# Designing a minibinder against a flatworm TED domain

The target is a TED_complement domain-containing protein from Platyhelminthes, possibly just one domain of it.

Target sequence: MGALSNLLYAMGNLEFSDSQRQASLALEYLCRTYPLVDEVVSESMGPVLHEEFIKNPDSHYLQMTPLQADILVSNKVNYTGGGWFTCFHQ

Starting binder: SEAAKKIIRFLLGDEDDPDEGIIGALALAKAVQLVLENPDDSLEELYKKIKKEYEKFKKEFGVEFDEEIDKEIDSAIKLFMKDMYKRKKKKLNQ

Modelled complex:
Amino acid sequence: MGALSNLLYAMGNLEFSDSQRQASLALEYLCRTYPLVDEVVSESMGPVLHEEFIKNPDSHYLQMTPLQADILVSNKVNYTGGGWFTCFHQ
Amino acid sequence: SEAAKKIIRFLLGDEDDPDEGIIGALALAKAVQLVLENPDDSLEELYKKIKKEYEKFKKEFGVEFDEEIDKEIDSAIKLFMKDMYKRKKKKLNQ
Repeated sequence: MGALSNLLYAMGNLEFSDSQRQASLALEYLCRTYPLVDEVVSESMGPVLHEEFIKNPDSHYLQMTPLQADILVSNKVNYTGGGWFTCFHQ
Repeated sequence: SEAAKKIIRFLLGDEDDPDEGIIGALALAKAVQLVLENPDDSLEELYKKIKKEYEKFKKEFGVEFDEEIDKEIDSAIKLFMKDMYKRKKKKLNQ
């Protein structure tokens, strides 16, 4: 899986909210710009989370439930948790 | 358009090297941050900044890409940043 799967994983990583924010803002732009990307993301996260994400991309992750986070993390992305955090907090 | 196809292929493609997907995702997210945090930067200034961050990510992960792959990733990131820059300008004009 490419960059899209890694962005979804990062958005679901409840441990690092700054990383969630950056992934959410990038994903929202991609979904609004490229309908094919929006289709893939919507299928991956389900309609409820997708609506929350599109409606409030800069805030929805602050209230994300563990179940929602698990949906994003389980989308078969490469594991990058620690590396992702390090790259964004410097 | 051809630019849109390249960006979509980069986002949805199955890379043989998983590091391409990881580095690509980090660079895309950083591009968002740079555009938002530097409202007065020109596109050329933003390109310079994202190039530095891309090289930093590769160094931090200990990754080297073939010249062809490196050029393709750099090109896709810049196209993404350009599109985002244009979107930001349209909002300011409304």

Every structure and binding outcome here comes from prediction, and none has been measured.

## Helix 2 and the loop before it

The first swap is A25Y, in binder helix 2, where alanine rests against target A3, L7 and W84. The variant is predicted to associate less readily than the starting design, which remains the running best. No reliable bound structure emerges, probably because a tyrosine ring needs more room than this site offers.

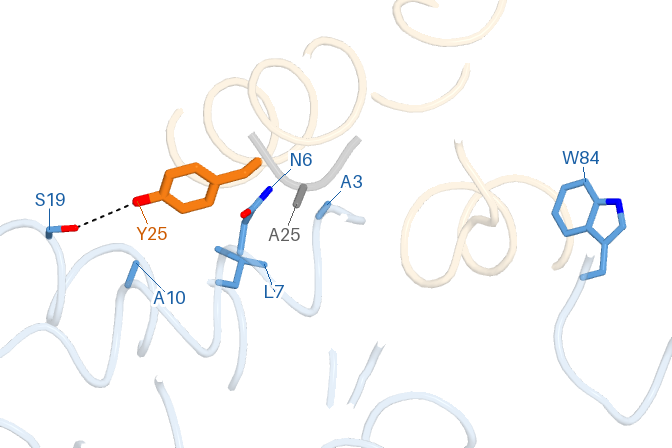
A25Y near target A3, N6, L7 and W84, with the old side chain gray, the new one orange and target residues blue. Each close-up shows one of several predicted models, with close polar atoms joined by dashes; the text counts only contacts that most of the models share.

Next comes A4E+D14E+E15P. Binder A4, in helix 1, grazes target Y34; in the following loop, D14 grazes target M1, and E15 both M1 and G2. Predicted affinity rises, and this becomes the running best. E4 now packs against target Y34, E14 hydrogen-bonds to the M1 backbone, and P15 sits against G2. The binder also shifts, with helix 2 losing contacts to target T80 and W84. Proline may stiffen the loop, but no swap can be credited alone.

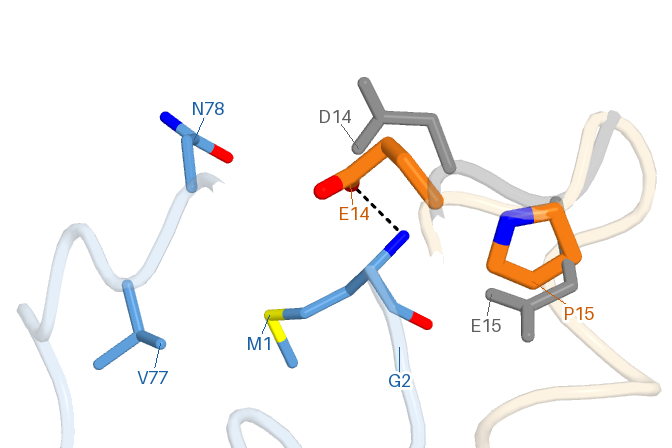
D14E+E15P near target M1 and G2, with the old binder overlaid on the new pose.

L36R replaces a helix 2 leucine that has no lasting target contact. The swap makes predicted binding stronger and is kept. The arginine only brushes target L25, while binder L12 trades target W84 for V40. A charged residue may suit an exposed edge better, though the contacts offer no clear explanation.

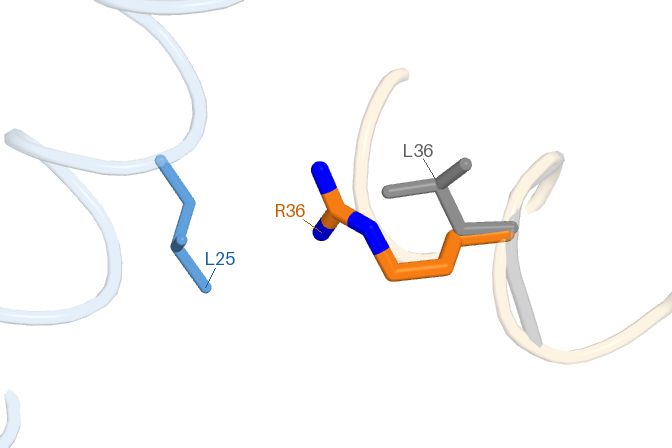
L36R beside target L25, with the old binder overlaid on the new pose.

G13E changes a loop glycine whose backbone hydrogen-bonds to that of target G2. The variant is expected to associate about as readily as the running best and is set aside. The bond survives, as it needs no particular side chain.

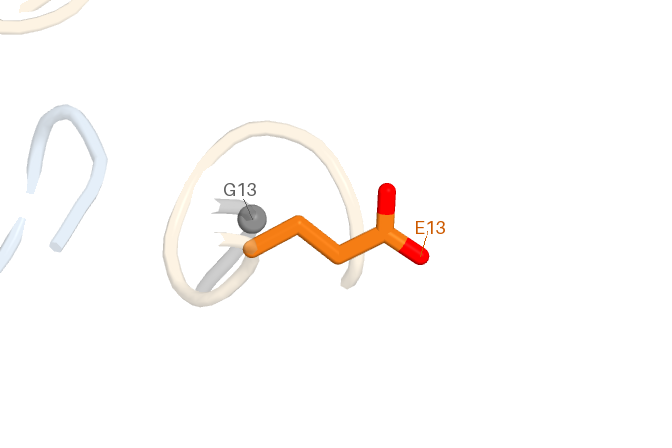
G13E, with no target residue close enough to draw.

## Helix 3 and the middle of helix 2

I50L lies in binder helix 3, without steady target contact. The result is a predicted affinity gain and a new running best. Leucine makes no steady contact either, but binder K30 gains a hydrogen bond to the backbone of target C87, and binder R36 now lies near the like-charged target R21. The benefit is presumably indirect, perhaps through packing between the binder's helices.

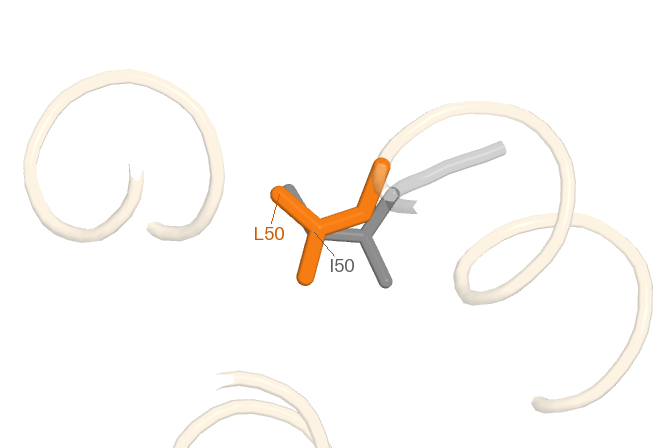
I50L, with no target residue near enough to show.

K30L replaces that helix 2 lysine, which both bonds to target C87 and packs against F88. Modelled binding is much weaker, so the lysine stays. Leucine holds no steady contact, and binder A29 loses target W84. Lysine's long, flexible chain and charged tip may suit this spot in a way that a branched hydrocarbon cannot.

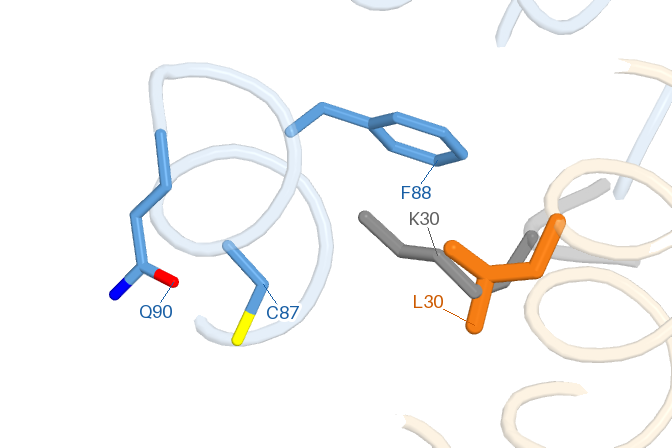
K30L near target C87, F88 and Q90.

I22T alters a helix 2 residue lying against target Y79. This variant is predicted to associate less readily than the running best and is dropped. Threonine hydrogen-bonds to target N6, but the Y79 contact and binder K30's bond disappear. A new polar contact may not make up for a smaller side chain.

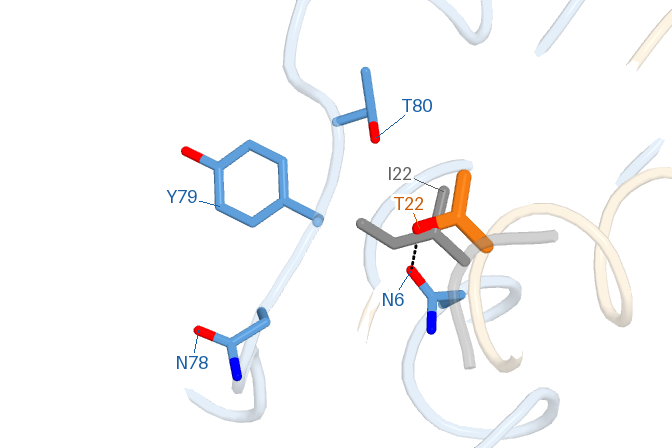
I22T among target N6, N78, Y79 and T80.

A25L returns to the binder alanine, now enclosed by target A3, N6, L7 and W84. Predicted affinity falls sharply, and the swap is rejected. As with tyrosine, no convincing complex forms. That both an aromatic and an aliphatic replacement fare badly suggests size is the obstacle.

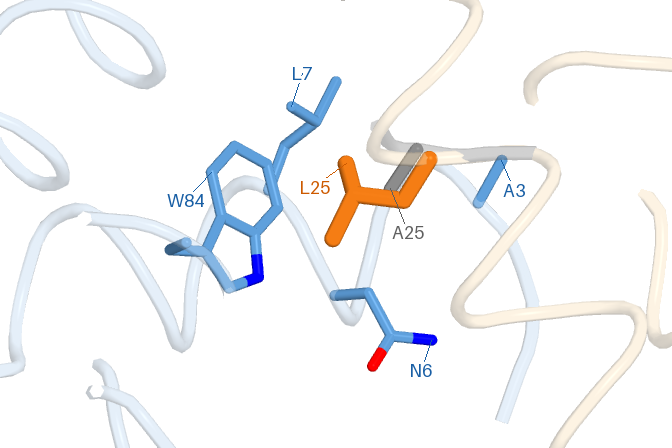
A25L overlaid on the earlier design's pose, with target A3, N6, L7 and W84.

K30F puts a ring in place of the binder lysine touching target C87 and F88. It makes predicted binding far weaker and is discarded. Phenylalanine finds no stable partner, and binder F57 loses target C87 as well. Hydrophobicity alone apparently cannot replace lysine here.

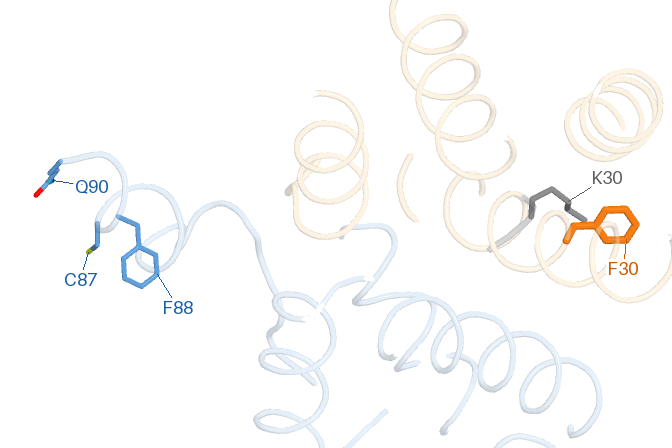
K30F near target C87, F88 and Q90.

## Helix 1 and the neighbouring surfaces

L11V changes a helix 1 leucine that packs against target L30 and shares a backbone hydrogen bond with target L4. The variant is predicted to associate more readily and becomes the running best. Valine keeps both interactions and adds packing against target L4 and V37, while binder L12 also reaches V37. The compact side chain probably seats better in this hydrophobic patch. Binder K30's hydrogen bond vanishes here too, so that bond alone is unlikely to explain the lysine's value.

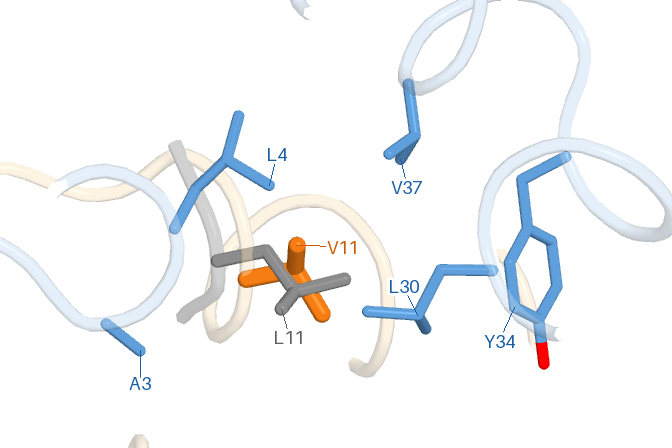
L11V among target A3, L4, L30, Y34 and V37.

V11F+D19V+R36Y changes that valine, which touches target L4, L30 and V37, and two helix 2 residues: D19, with no steady contact, and R36, near target R21. The predicted affinity loss is large, and none of the swaps is kept. No dependable pose is found. Crowding by phenylalanine is plausible, but the three effects cannot be separated.

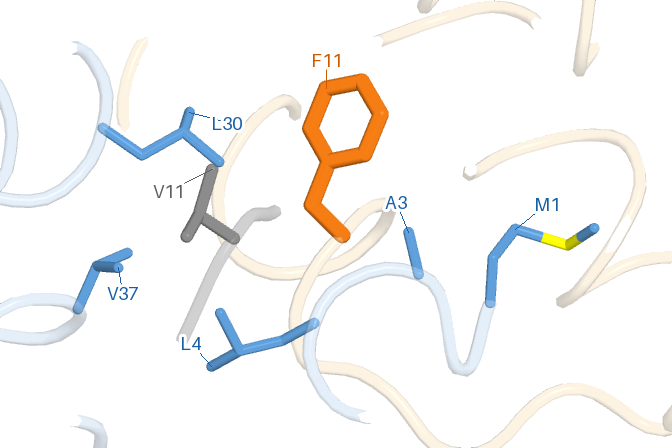
V11F with target M1, A3, L4, L30 and V37.

L28I affects a helix 2 leucine that only skims target A3 and L7. Predicted binding is essentially no different, so leucine stays. Isoleucine also skims target A26 and L30, but such glancing contacts seem to add little.

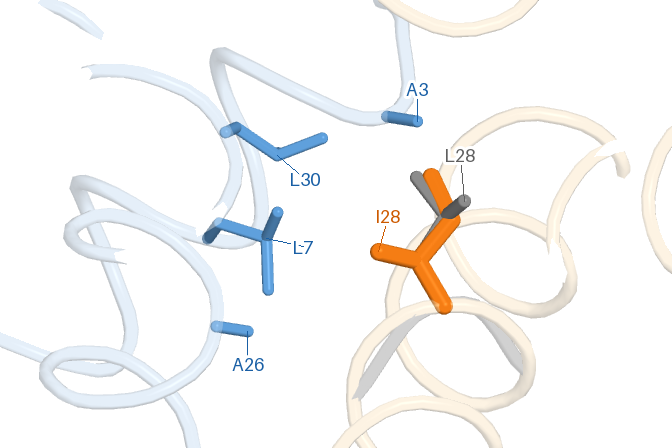
L28I near target A3, L7, A26 and L30.

In R9E+D19N+I22K, binder R9 (helix 1) and D19 start without steady contacts, while I22 rests on target Y79. The variant is expected to associate about as readily as the running best and is not adopted. E9 and N19 remain unengaged, and K22 leaves Y79 to brush target N6. The Y79 contact may be dispensable, although the swaps could offset one another.

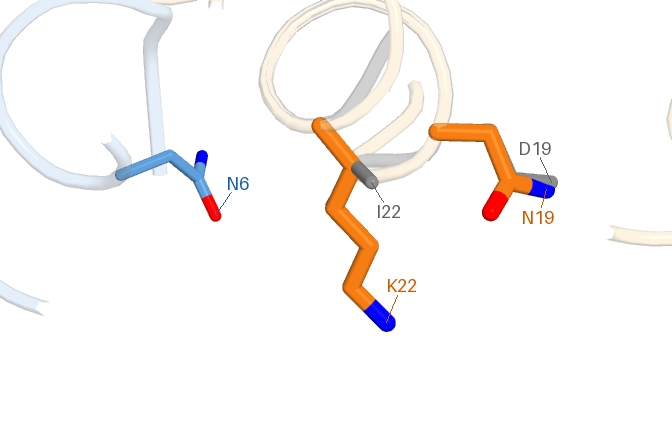
D19N+I22K near target N6, with the old binder overlaid on the new pose.

V11I+E37G+F61N alters the valine against target L4, L30 and V37, the unengaged E37 in helix 2, and F61 in helix 3, which grazes target W84. Predicted affinity is roughly level, and the running best stands. I11 adds target Y34, N61 meets target Y79, and G37 stays unengaged. Binder R36 leaves target R21 for a salt bridge with E28 and a hydrogen bond to the L25 backbone. These attractive contacts bring no net benefit, perhaps because glycine destabilizes helices.

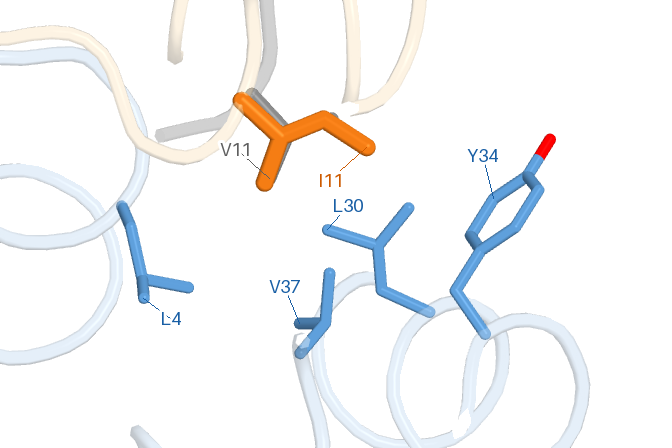
V11I from the triple swap, with target L4, L30, Y34 and V37.

K6I replaces a helix 1 lysine with no regular target partner. It leaves modelled binding much the same and is not retained. Isoleucine has no partner either, which likely explains the indifference, though binder F61 picks up target C87.

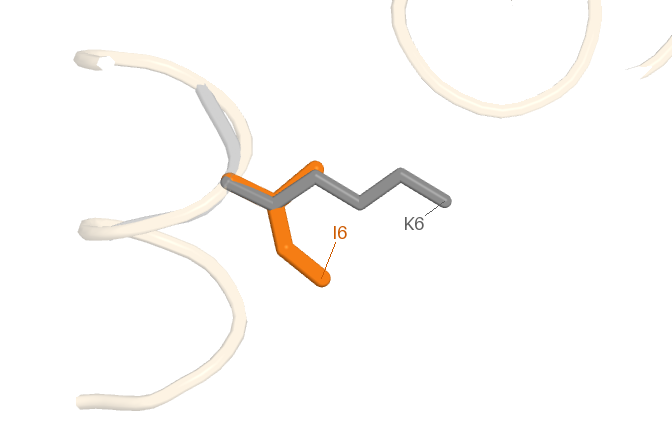
K6I, with no target residue close enough to appear.

I22M again replaces the binder isoleucine lying on target Y79. Association is predicted to match the running best, which stays in place. Like lysine, methionine gives up Y79 and brushes target N6. Losing Y79 therefore seems insufficient to explain threonine's result; this position may simply tolerate long side chains better than a short polar one.

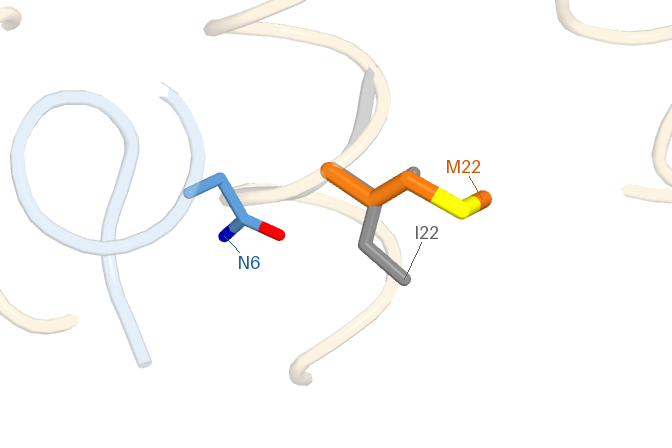
I22M near target N6, with the old binder overlaid on the new pose.

V11I alone enlarges the binder valine against target L4, L30 and V37. Predicted affinity is about equal, and valine is retained. Isoleucine preserves those contacts and the backbone bond while adding target Y34. Both residues branch at the beta carbon, so that shape may matter more than the extra contact.

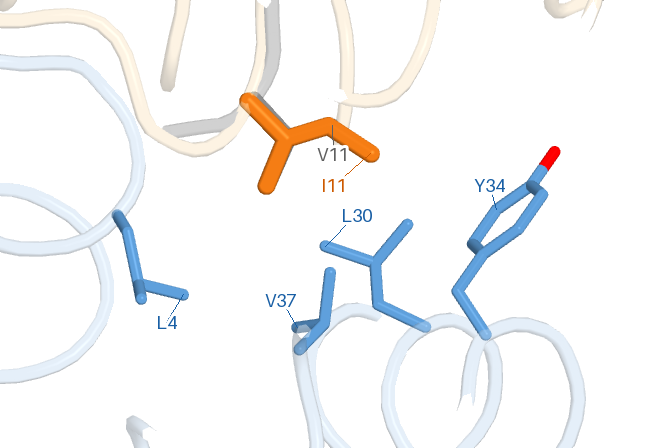
V11I alone, with target L4, L30, Y34 and V37.

## The whole interface

The overall best carries A4E+L11V+D14E+E15P+L36R+I50L. It is predicted to bind far better than the starting design, with a confidently modelled interface.

Final binder: SEAEKKIIRFVLGEPDDPDEGIIGALALAKAVQLVRENPDDSLEELYKKLKKEYEKFKKEFGVEFDEEIDKEIDSAIKLFMKDMYKRKKKKLNQ

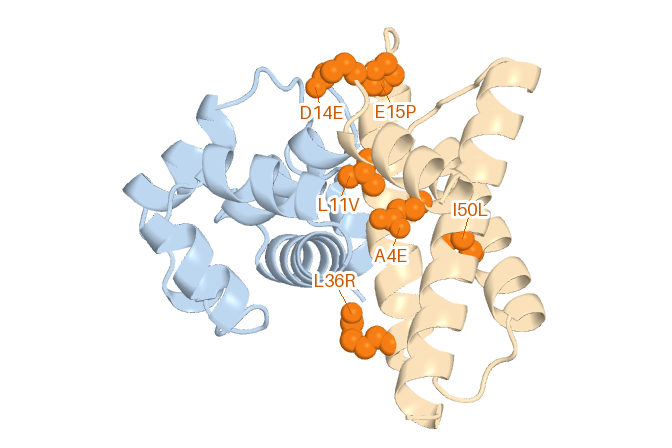
The final complex, with the target pale blue, the binder pale orange and the side chains changed from the start as orange spheres.

The predictions favor a largely hydrophobic interface. On binder helix 1, E4, I7 and I8 cover target Y34, while V11 and L12 fill the patch of target L4, L30, V37 and V40. Position 11 does best with valine or isoleucine, its backbone bonded to target L4.

On helix 2, the models favor a small alanine at position 25 against target A3, N6, L7 and W84, beside L26 on target W84, C87 and F88. Lysine is preferred at 30, despite having no steady contact in the final model. Arginine at 36 and leucine at 50 help for less obvious reasons. Binder F57 on target C87, F80 and M84 on target Y29, and D83's hydrogen bond to target Y34 add support, though these positions are untested.

The predictions argue against bulk at binder position 25, leucine or phenylalanine at 30, threonine at 22, and the combination V11F+D19V+R36Y.